Interviewer: The target is a winged helix-turn-helix domain-containing protein from Eubacteriales, possibly just one domain of it: MVFDPGQRILIGTEGECSLSKRESALLESLLRHPGQTFTREVLLSRVWGPDAPVEDGNLDNYVYFVRRRLRQVGSALEVCTVRGVGYRLERGHV

The starting binder is a nanobody, numbered sequentially along its chain: QVQLQESGGGLVQAGGSLRLSCAASGRTFSIRAMGWFRQAPGKEREFVAAIIISSGNTNYADSVKGRFTISRDNAKNTVYLQMNSLKPEDTAVYYCAAAVRIGRGRVRFYWGQGTQVTVSS

The predicted pose of the binder on its target:
């Protein structure tokens, strides 16, 4: 999988797509430390800025969108929910 | 539709450097990204590095960050992998790959024949 956050392009073994600004920011944040769990607060701050509301609904919607994009391009990466904590990016290859 | 030819492999001592080249020919206008994968004996092929053709943005496996650099020559449809600070663990067959657009958000990978890189201790 190849990702360009500046142009918001995602390319995988099965396809390619463009990402929205928020989708790209979310994926970029998760990719900085693969396998690290990021709290909801950290992800909200990184994607919506340090003054963003602490409301969780917007984050969950964009996690859903990013999951779809990863499946669309055939990426082996998965966004995993860590219940009560947040999200992390894992290689979901089985 | 796309043919890839690698070159530049060989034997090198640990700590040394090597530069791989991959030239693309055929229907190169459809190439979205080019990159390198490697396969050591008894292991699965693993991603090494890639460059997006339209933007020049690069991606690297964690195991090679800071040591390997992918670059490209726009005029020649050629990508390079500069491999510095080589370790015995880098010993593998290195494959060039191209992600080729085949329609409506669809991509197919094309592969070169591979070039052997051997790093001796």
């Amino acid at each position: 999988m190849v990702f360009d956050p500046g142009q918001r392009i995602l390319i995988g073994t099965e396809g390619e797509c463009s990402l929205s600004k928020r989708e790209s920011a979310l994926l970029e944040s998760l990719l900085r430390h693969p396998g690290q769990t990021f709290t909801r607060e950290v992800l909200l701050s990184r994607v919506w800025g340090p003054d963003a509301p602490v409301e969780d609904g917007n984050l969950d919607n964009y996690v859903y969108f990013v999951r779809r994009r990863l499946r669309q391009v055939g990426s082996a990466l998965e966004v995993c929910t860590v219940r009560g904590v947040g999200y992390r990016l894992e290689r979901g290859h089985v | 539709q796309v043919q890839l030819q690698e070159s530049g492999g060989g034997l090198v001592q640990a700590g040394g450097s090597l530069r791989l080249s991959c030239a693309a020919s055929g229907r190169t206008f459809s190439i979205r990204a080019m990159g390198w994968f490697r396969q050591a004996p008894g292991k699965e092929r693993e991603f090494v590095a890639a460059i997006i053709i339209s933007s020049g943005n690069t991606n690297y496996a964690d195991s090679v960050k800071g040591r390997f650099t992918i670059s490209r020559d726009n005029a020649k449809n050629t990508v390079y992998l500069q491999m510095n600070s080589l370790k015995p663990e880098d010993t593998a067959v290195y494959y060039c790959a191209a992600a080729v657009r085949i329609g409506r958000g669809r991509v197919r990978f094309y592969w070169g024949q591979g070039t052997q890189v051997t790093v001796s201790s």

Designer: Every structure and binding effect discussed here is predicted by computation, not measured.

Interviewer: The first trial is R101->T, in the binder's CDR3. What happens?

Designer: R101 only grazes the target's E16. With threonine the design ranks worse, and no reliable binding pose emerges, so we keep the original. A positive charge near that glutamate may matter even without close contact.

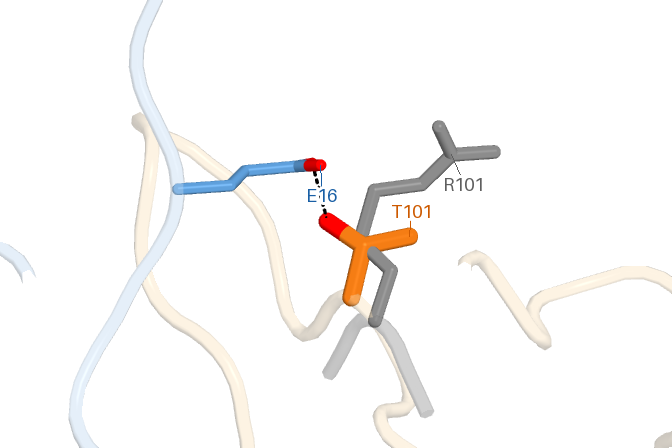
R101->T beside the target's E16, with the old side chain gray, the new one orange and target residues blue. Here and below, any dashes link polar atoms that lie close in one sampled model; some don't hold up in repeat predictions, and the text doesn't count them.

Interviewer: What about F109->Y, also in CDR3?

Designer: F109 lies against G12 and T13 in a target loop. The modelled interaction gets stronger, making this the best design so far. Tyrosine touches the same two residues, so the contacts don't explain the gain.

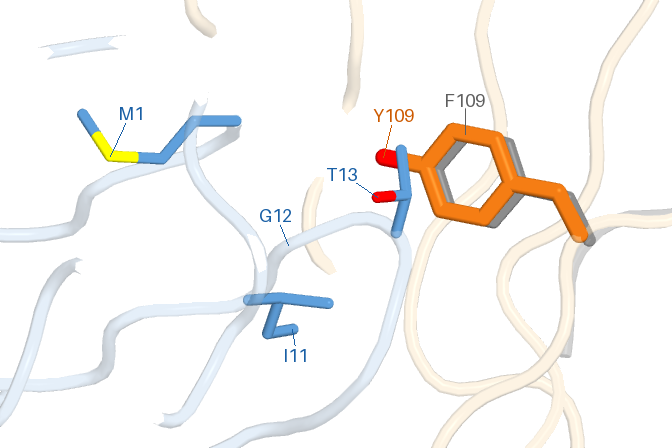
F109->Y with target residues I11, G12 and T13.

Interviewer: With tyrosine in place, what does V107->L do?

Designer: V107, in CDR3, makes a backbone-to-backbone hydrogen bond with the target's E14 and rests on G15 and E16. Leucine ranks worse and leaves the pose uncertain. Valine branches at its beta carbon, which favors an extended backbone; leucine doesn't, and may support that pairing less well.

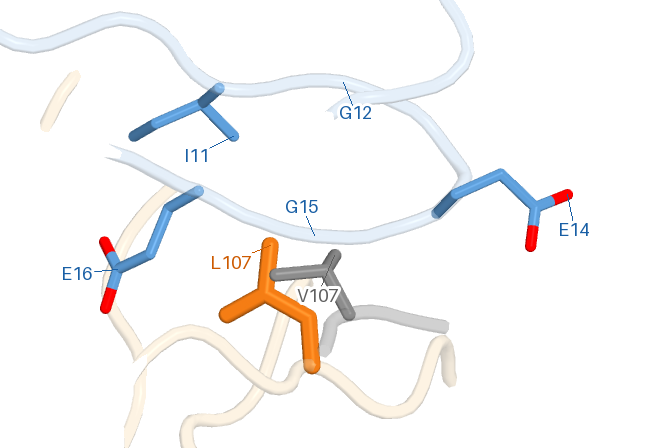
V107->L with target residues E14, G15 and E16.

Interviewer: And V107->A + R108->D + Y109->D?

Designer: V107 pairs with the target's E14, R108 brushes its T13, and Y109 covers G12 and T13. The design ranks far worse, with no dependable pose. Lost packing and added negative charge near two target glutamates could both contribute, but we can't separate them.

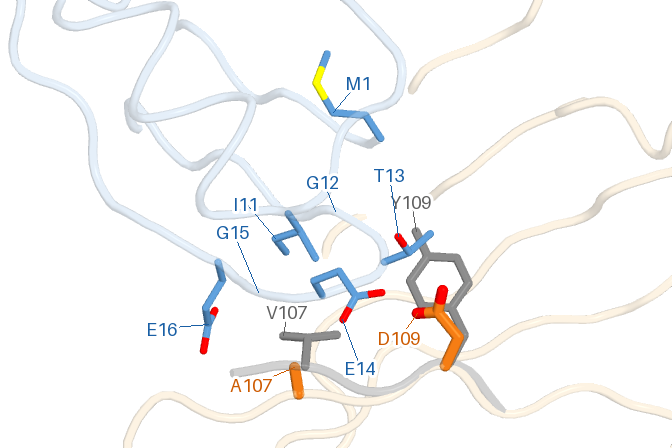
V107->A and Y109->D laid onto the earlier design's pose, near target residues G12 through E16.

Interviewer: Next is R101->Q.

Designer: The arginine is still just within reach of the target's E16. Replacing it makes the modelled interaction much weaker, and the binder has no convincing placement. Glutamine is long and polar but neutral, which again suggests that charge matters.

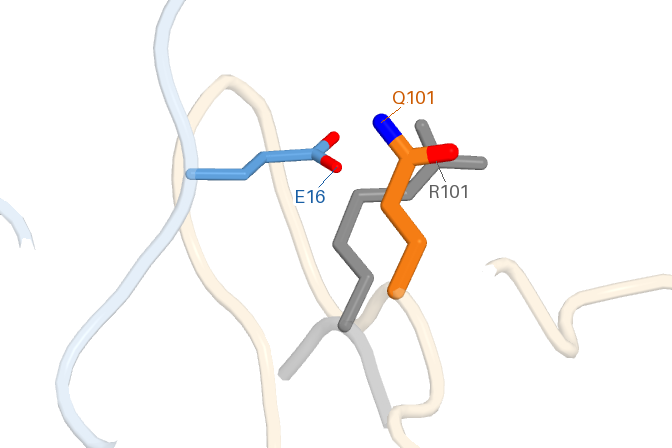
R101->Q beside the target's E16.

Interviewer: How does V107->I fare?

Designer: Valine has its backbone bond to the target's E14 and its contacts with G15 and E16. Isoleucine ranks better and is carried forward. It keeps all of those and also reaches the target's I11. It probably works by preserving the beta branch that leucine lacks while adding nonpolar surface.

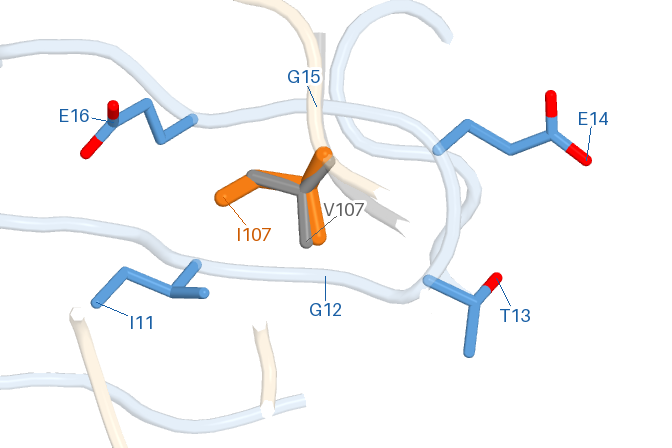
V107->I with target residues I11, E14, G15 and E16.

Interviewer: Then comes N59->I + A99->F + Y109->L.

Designer: N59, in CDR2, touches the target's V2 and hydrogen-bonds to the backbone of F3. A99, in CDR3, skims I11, while Y109 lies on G12 and T13. The ranking is essentially unchanged, so these mutations aren't kept.

F99 contacts the target's V2, I11 and G12, but I59 loses the F3 bond and L109 retains only T13. Elsewhere, the binder's N57 gains a hydrogen bond to D4, I107 picks up T13, and A50 leaves V2. Gains and losses may cancel.

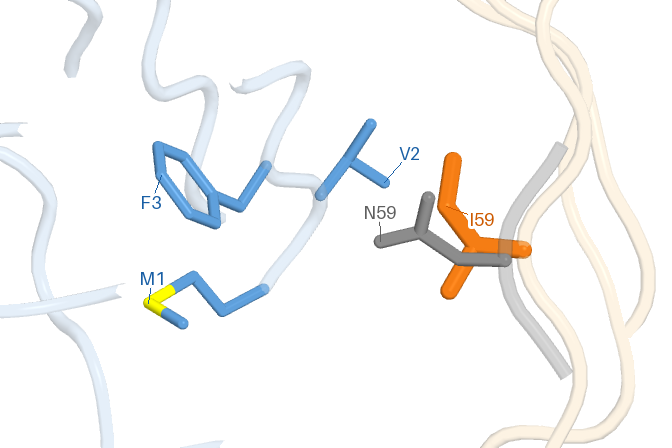
N59->I with target residues M1, V2 and F3.

Interviewer: What of I52->P + R101->D?

Designer: I52, in CDR2, sits against the target's strand residues V2, D4 and I11. In the best design so far, R101 forms a salt bridge with E16. This pair ranks far worse and yields no trustworthy pose. Proline could distort CDR2 and aspartate could repel E16; either might be enough.

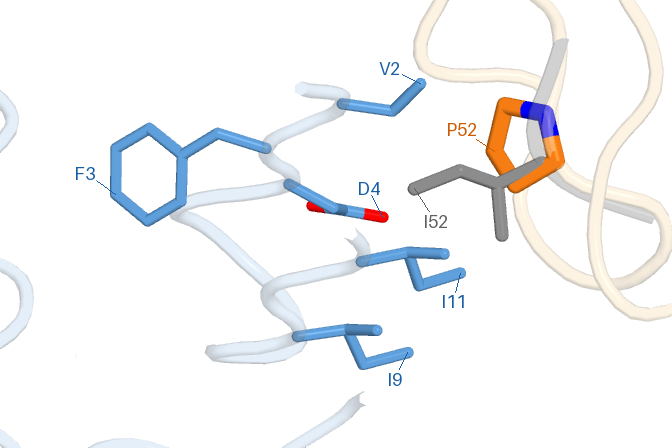
I52->P laid onto the earlier design's pose, near target residues V2, D4 and I11.

Interviewer: And S55->T + T58->A, both in CDR2?

Designer: S55 hydrogen-bonds to the target's D4, while T58 has no consistent contact. The modelled interaction strengthens, and both mutations stay. T55 keeps the bond and adds contact with the target's Q7, while A58 stays clear of the target. Threonine's extra methyl is a plausible reason, though neither mutation is tested alone.

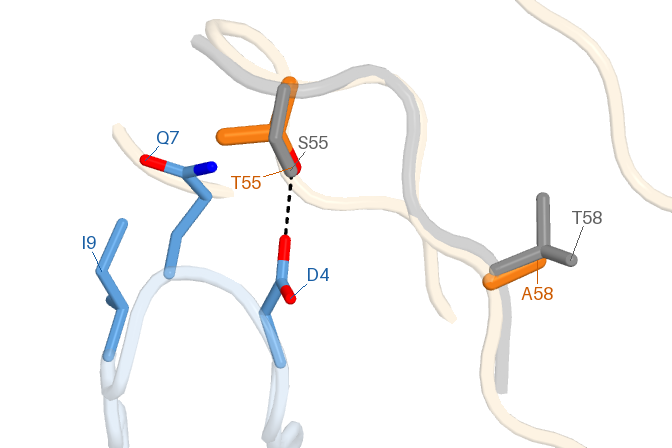
S55->T and T58->A with target residues D4, Q7 and I9.

Interviewer: What happens with N59->S + R106->K?

Designer: N59 now rests on the target's V2 and F3 and bonds to the F3 backbone. R106, in CDR3, only grazes E14 and G15. The result ranks far worse. S59 holds on to V2 alone, whereas K106 grazes the same residues as before. That makes the shorter serine the likelier cause.

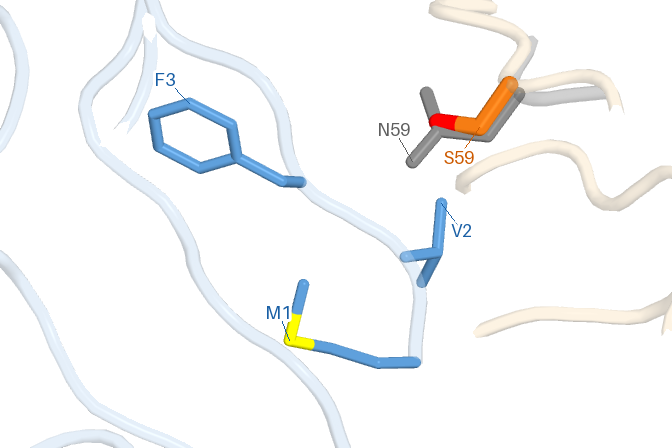
N59->S with target residues M1, V2 and F3.

Interviewer: How about R101->Y + G105->V?

Designer: Both CDR3 residues hold the target's E16, R101 by its salt bridge and G105 by a bond between backbones. The modelled interaction becomes much weaker, without a credible pose. Tyrosine removes the charge, and valine may not tolerate glycine's backbone shape, but their shares are unknown.

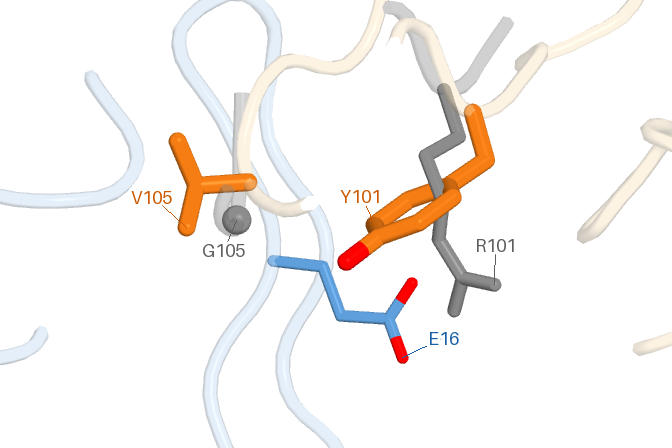
G105->V and R101->Y beside the target's E16.

Interviewer: Now N59->S by itself.

Designer: Asparagine contacts the target's V2 and F3, including that backbone bond. Serine alone ranks far worse. It hardly reaches either residue, so it appears too short, and it is enough to account for the earlier drop alongside R106->K.

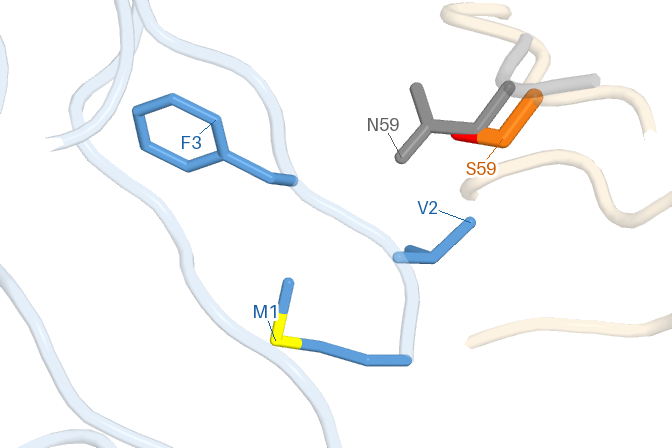
N59->S with target residues M1, V2 and F3.

Interviewer: What does R101->W give?

Designer: It replaces the salt-bridge partner of the target's E16. The design ranks far worse, and its placement is unreliable. Bulk seems no substitute for charge, as threonine, glutamine and tryptophan have each lost ground here on their own.

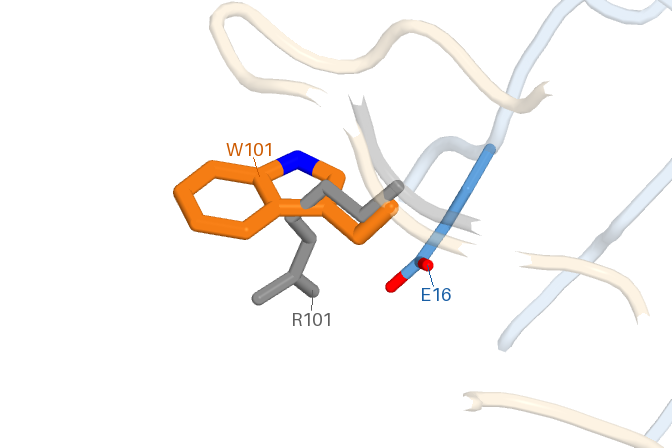
R101->W beside the target's E16.

Interviewer: And N59->H?

Designer: The asparagine again starts against the target's V2 and F3, bonded to the F3 backbone. Histidine makes the modelled interaction far weaker, leaving no well-defined pose. It can form hydrogen bonds, but its rigid ring may fit poorly beside this strand.

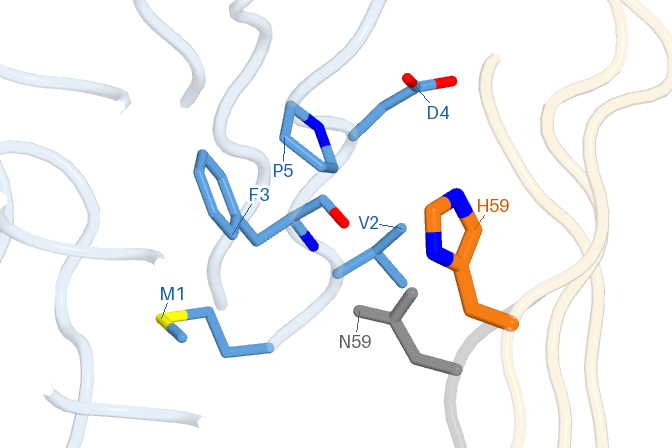
N59->H with target residues M1 through P5.

Interviewer: The next trial is N59->M + R106->K + Y109->T.

Designer: N59 holds the target's V2 and F3, R106 brushes E14 and G15, and Y109 covers G12 and T13. This combination ranks better and becomes the best design so far.

M59 gives up the hydrogen bond but spreads across the target's M1, V2, F3 and the helix residue L31. T109 touches T13 and bonds to its backbone, while K106 remains peripheral. Elsewhere, the binder's N57 now bonds to the F3 backbone, A33 meets I11, and I107 trades I11 for contact with E14. T55 loses Q7. Flexible nonpolar packing and the new backbone bonds plausibly help, but no single mutation can take the credit.

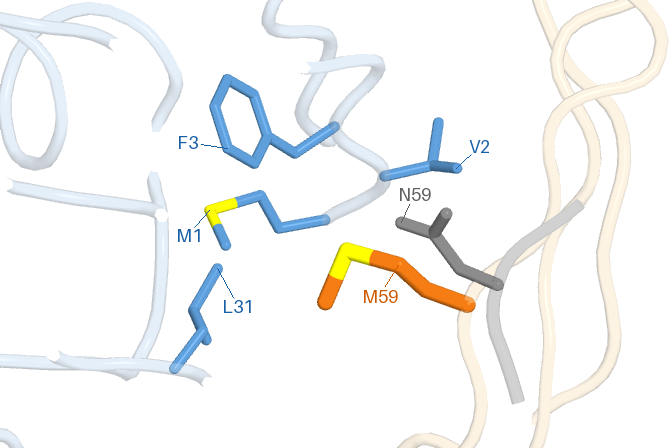
N59->M with target residues M1, V2, F3 and L31.

Interviewer: From there, what about R32->M + A33->L + I52->F?

Designer: In CDR1, R32 touches the target's I11 and forms a salt bridge with E16, while A33 also meets I11. I52 spans V2, D4 and I11. The ranking is far worse, with no reliable pose. A charge pair disappears and two larger side chains may crowd I11, though we can't tell which matters most.

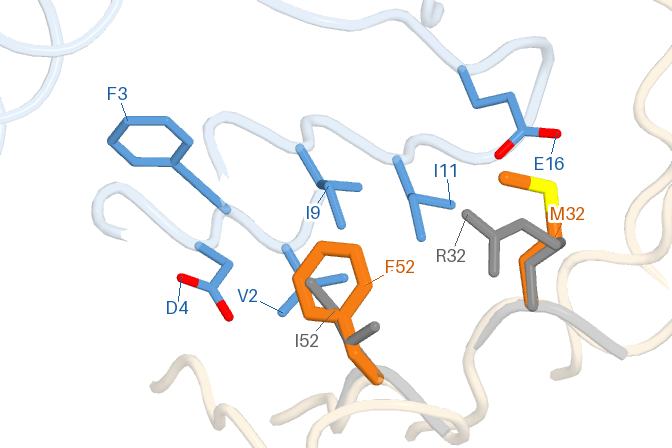
I52->F and R32->M laid onto the earlier design's pose, near target residues V2, D4, I11 and E16.

Interviewer: And R32->L + I52->V + T55->R?

Designer: R32 holds the target's I11 and E16, I52 lies on V2, D4 and I11, and T55 bonds to D4. The modelled interaction weakens sharply, and the pose is uncertain. Both sets that remove R32 fare badly, consistent with its salt bridge mattering, but both also alter I52.

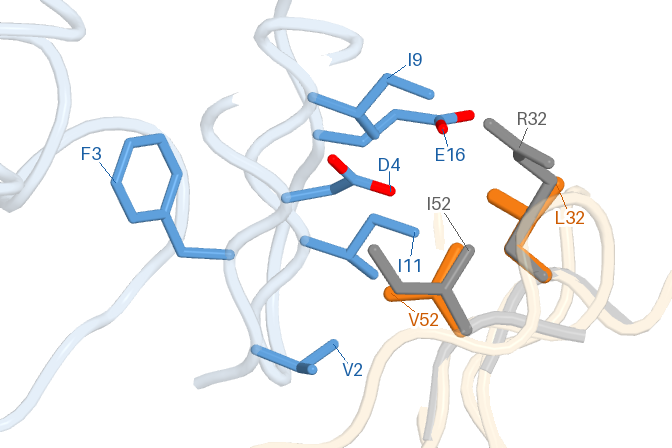
I52->V and R32->L laid onto the earlier design's pose, near target residues V2, D4, I11 and E16.

Interviewer: What does A50->R do?

Designer: A50, in CDR2, nestles against the target's V2. Arginine ranks far worse and gives no convincing pose. A long, charged side chain probably cannot fit where a methyl group meets a valine.

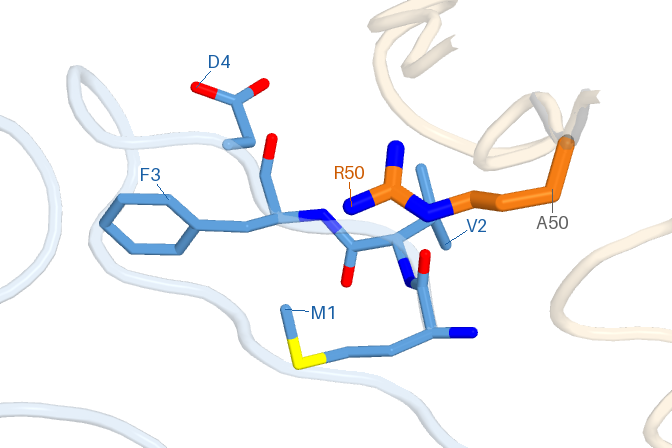
A50->R laid onto the earlier design's pose, near target residues M1 through D4.

Interviewer: And I52->L?

Designer: Isoleucine contacts the target's V2, D4 and I11. With leucine the design ranks worse. L52 touches the same three residues, while the binder's I107 regains I11 and A50 loses V2. Different branching may shift the packing, but the contacts don't clearly explain the decline.

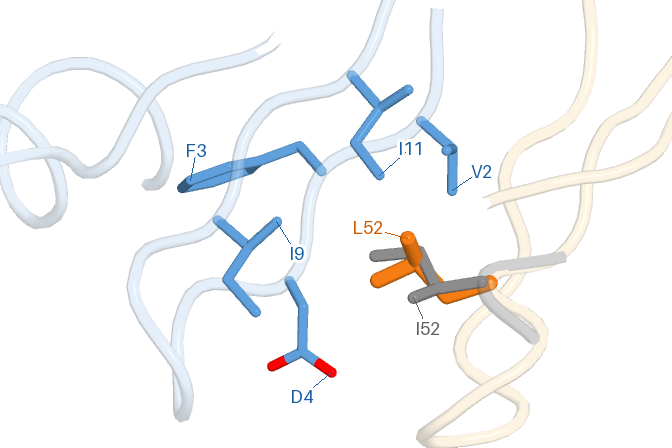
I52->L with target residues V2, D4 and I11.

Interviewer: Which design is best overall?

Designer: It carries S55->T + T58->A + N59->M + R106->K + V107->I + F109->T, the last by way of tyrosine. It ranks far better than the start, and its interface is predicted with confidence.

Its sequence is: QVQLQESGGGLVQAGGSLRLSCAASGRTFSIRAMGWFRQAPGKEREFVAAIIISTGNAMYADSVKGRFTISRDNAKNTVYLQMNSLKPEDTAVYYCAAAVRIGRGKIRTYWGQGTQVTVSS

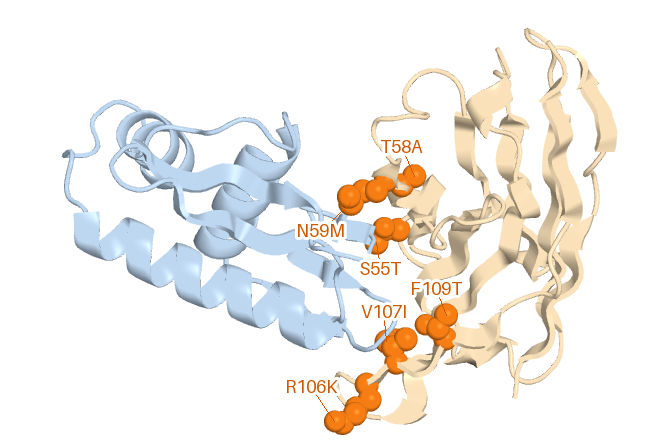
The final complex, with the target pale blue, the binder pale orange and side chains that differ from the start as orange spheres.

Interviewer: So what does this target want from a binder?

Designer: The predictions favor positive charge around the target's E16, supplied by the binder's R101 and R32, with the clearest evidence for R101. They also favor CDR3 bonding to the target's backbone: G105 to E16, a beta-branched isoleucine at 107 to E14, and T109 to T13.

The target's V2 and I11 suit closely fitted nonpolar side chains, with alanine at binder positions 33 and 50 and isoleucine at 52. Its D4 takes a hydrogen bond from a small hydroxyl side chain at 55. Position 59 needs to reach V2 and F3, either with asparagine or, as in the final combination, with methionine while N57 bonds to the F3 backbone.

The predictions argue against removing the charge at 101, putting arginine at 50, using serine or histidine at 59, and placing leucine at 52 or 107.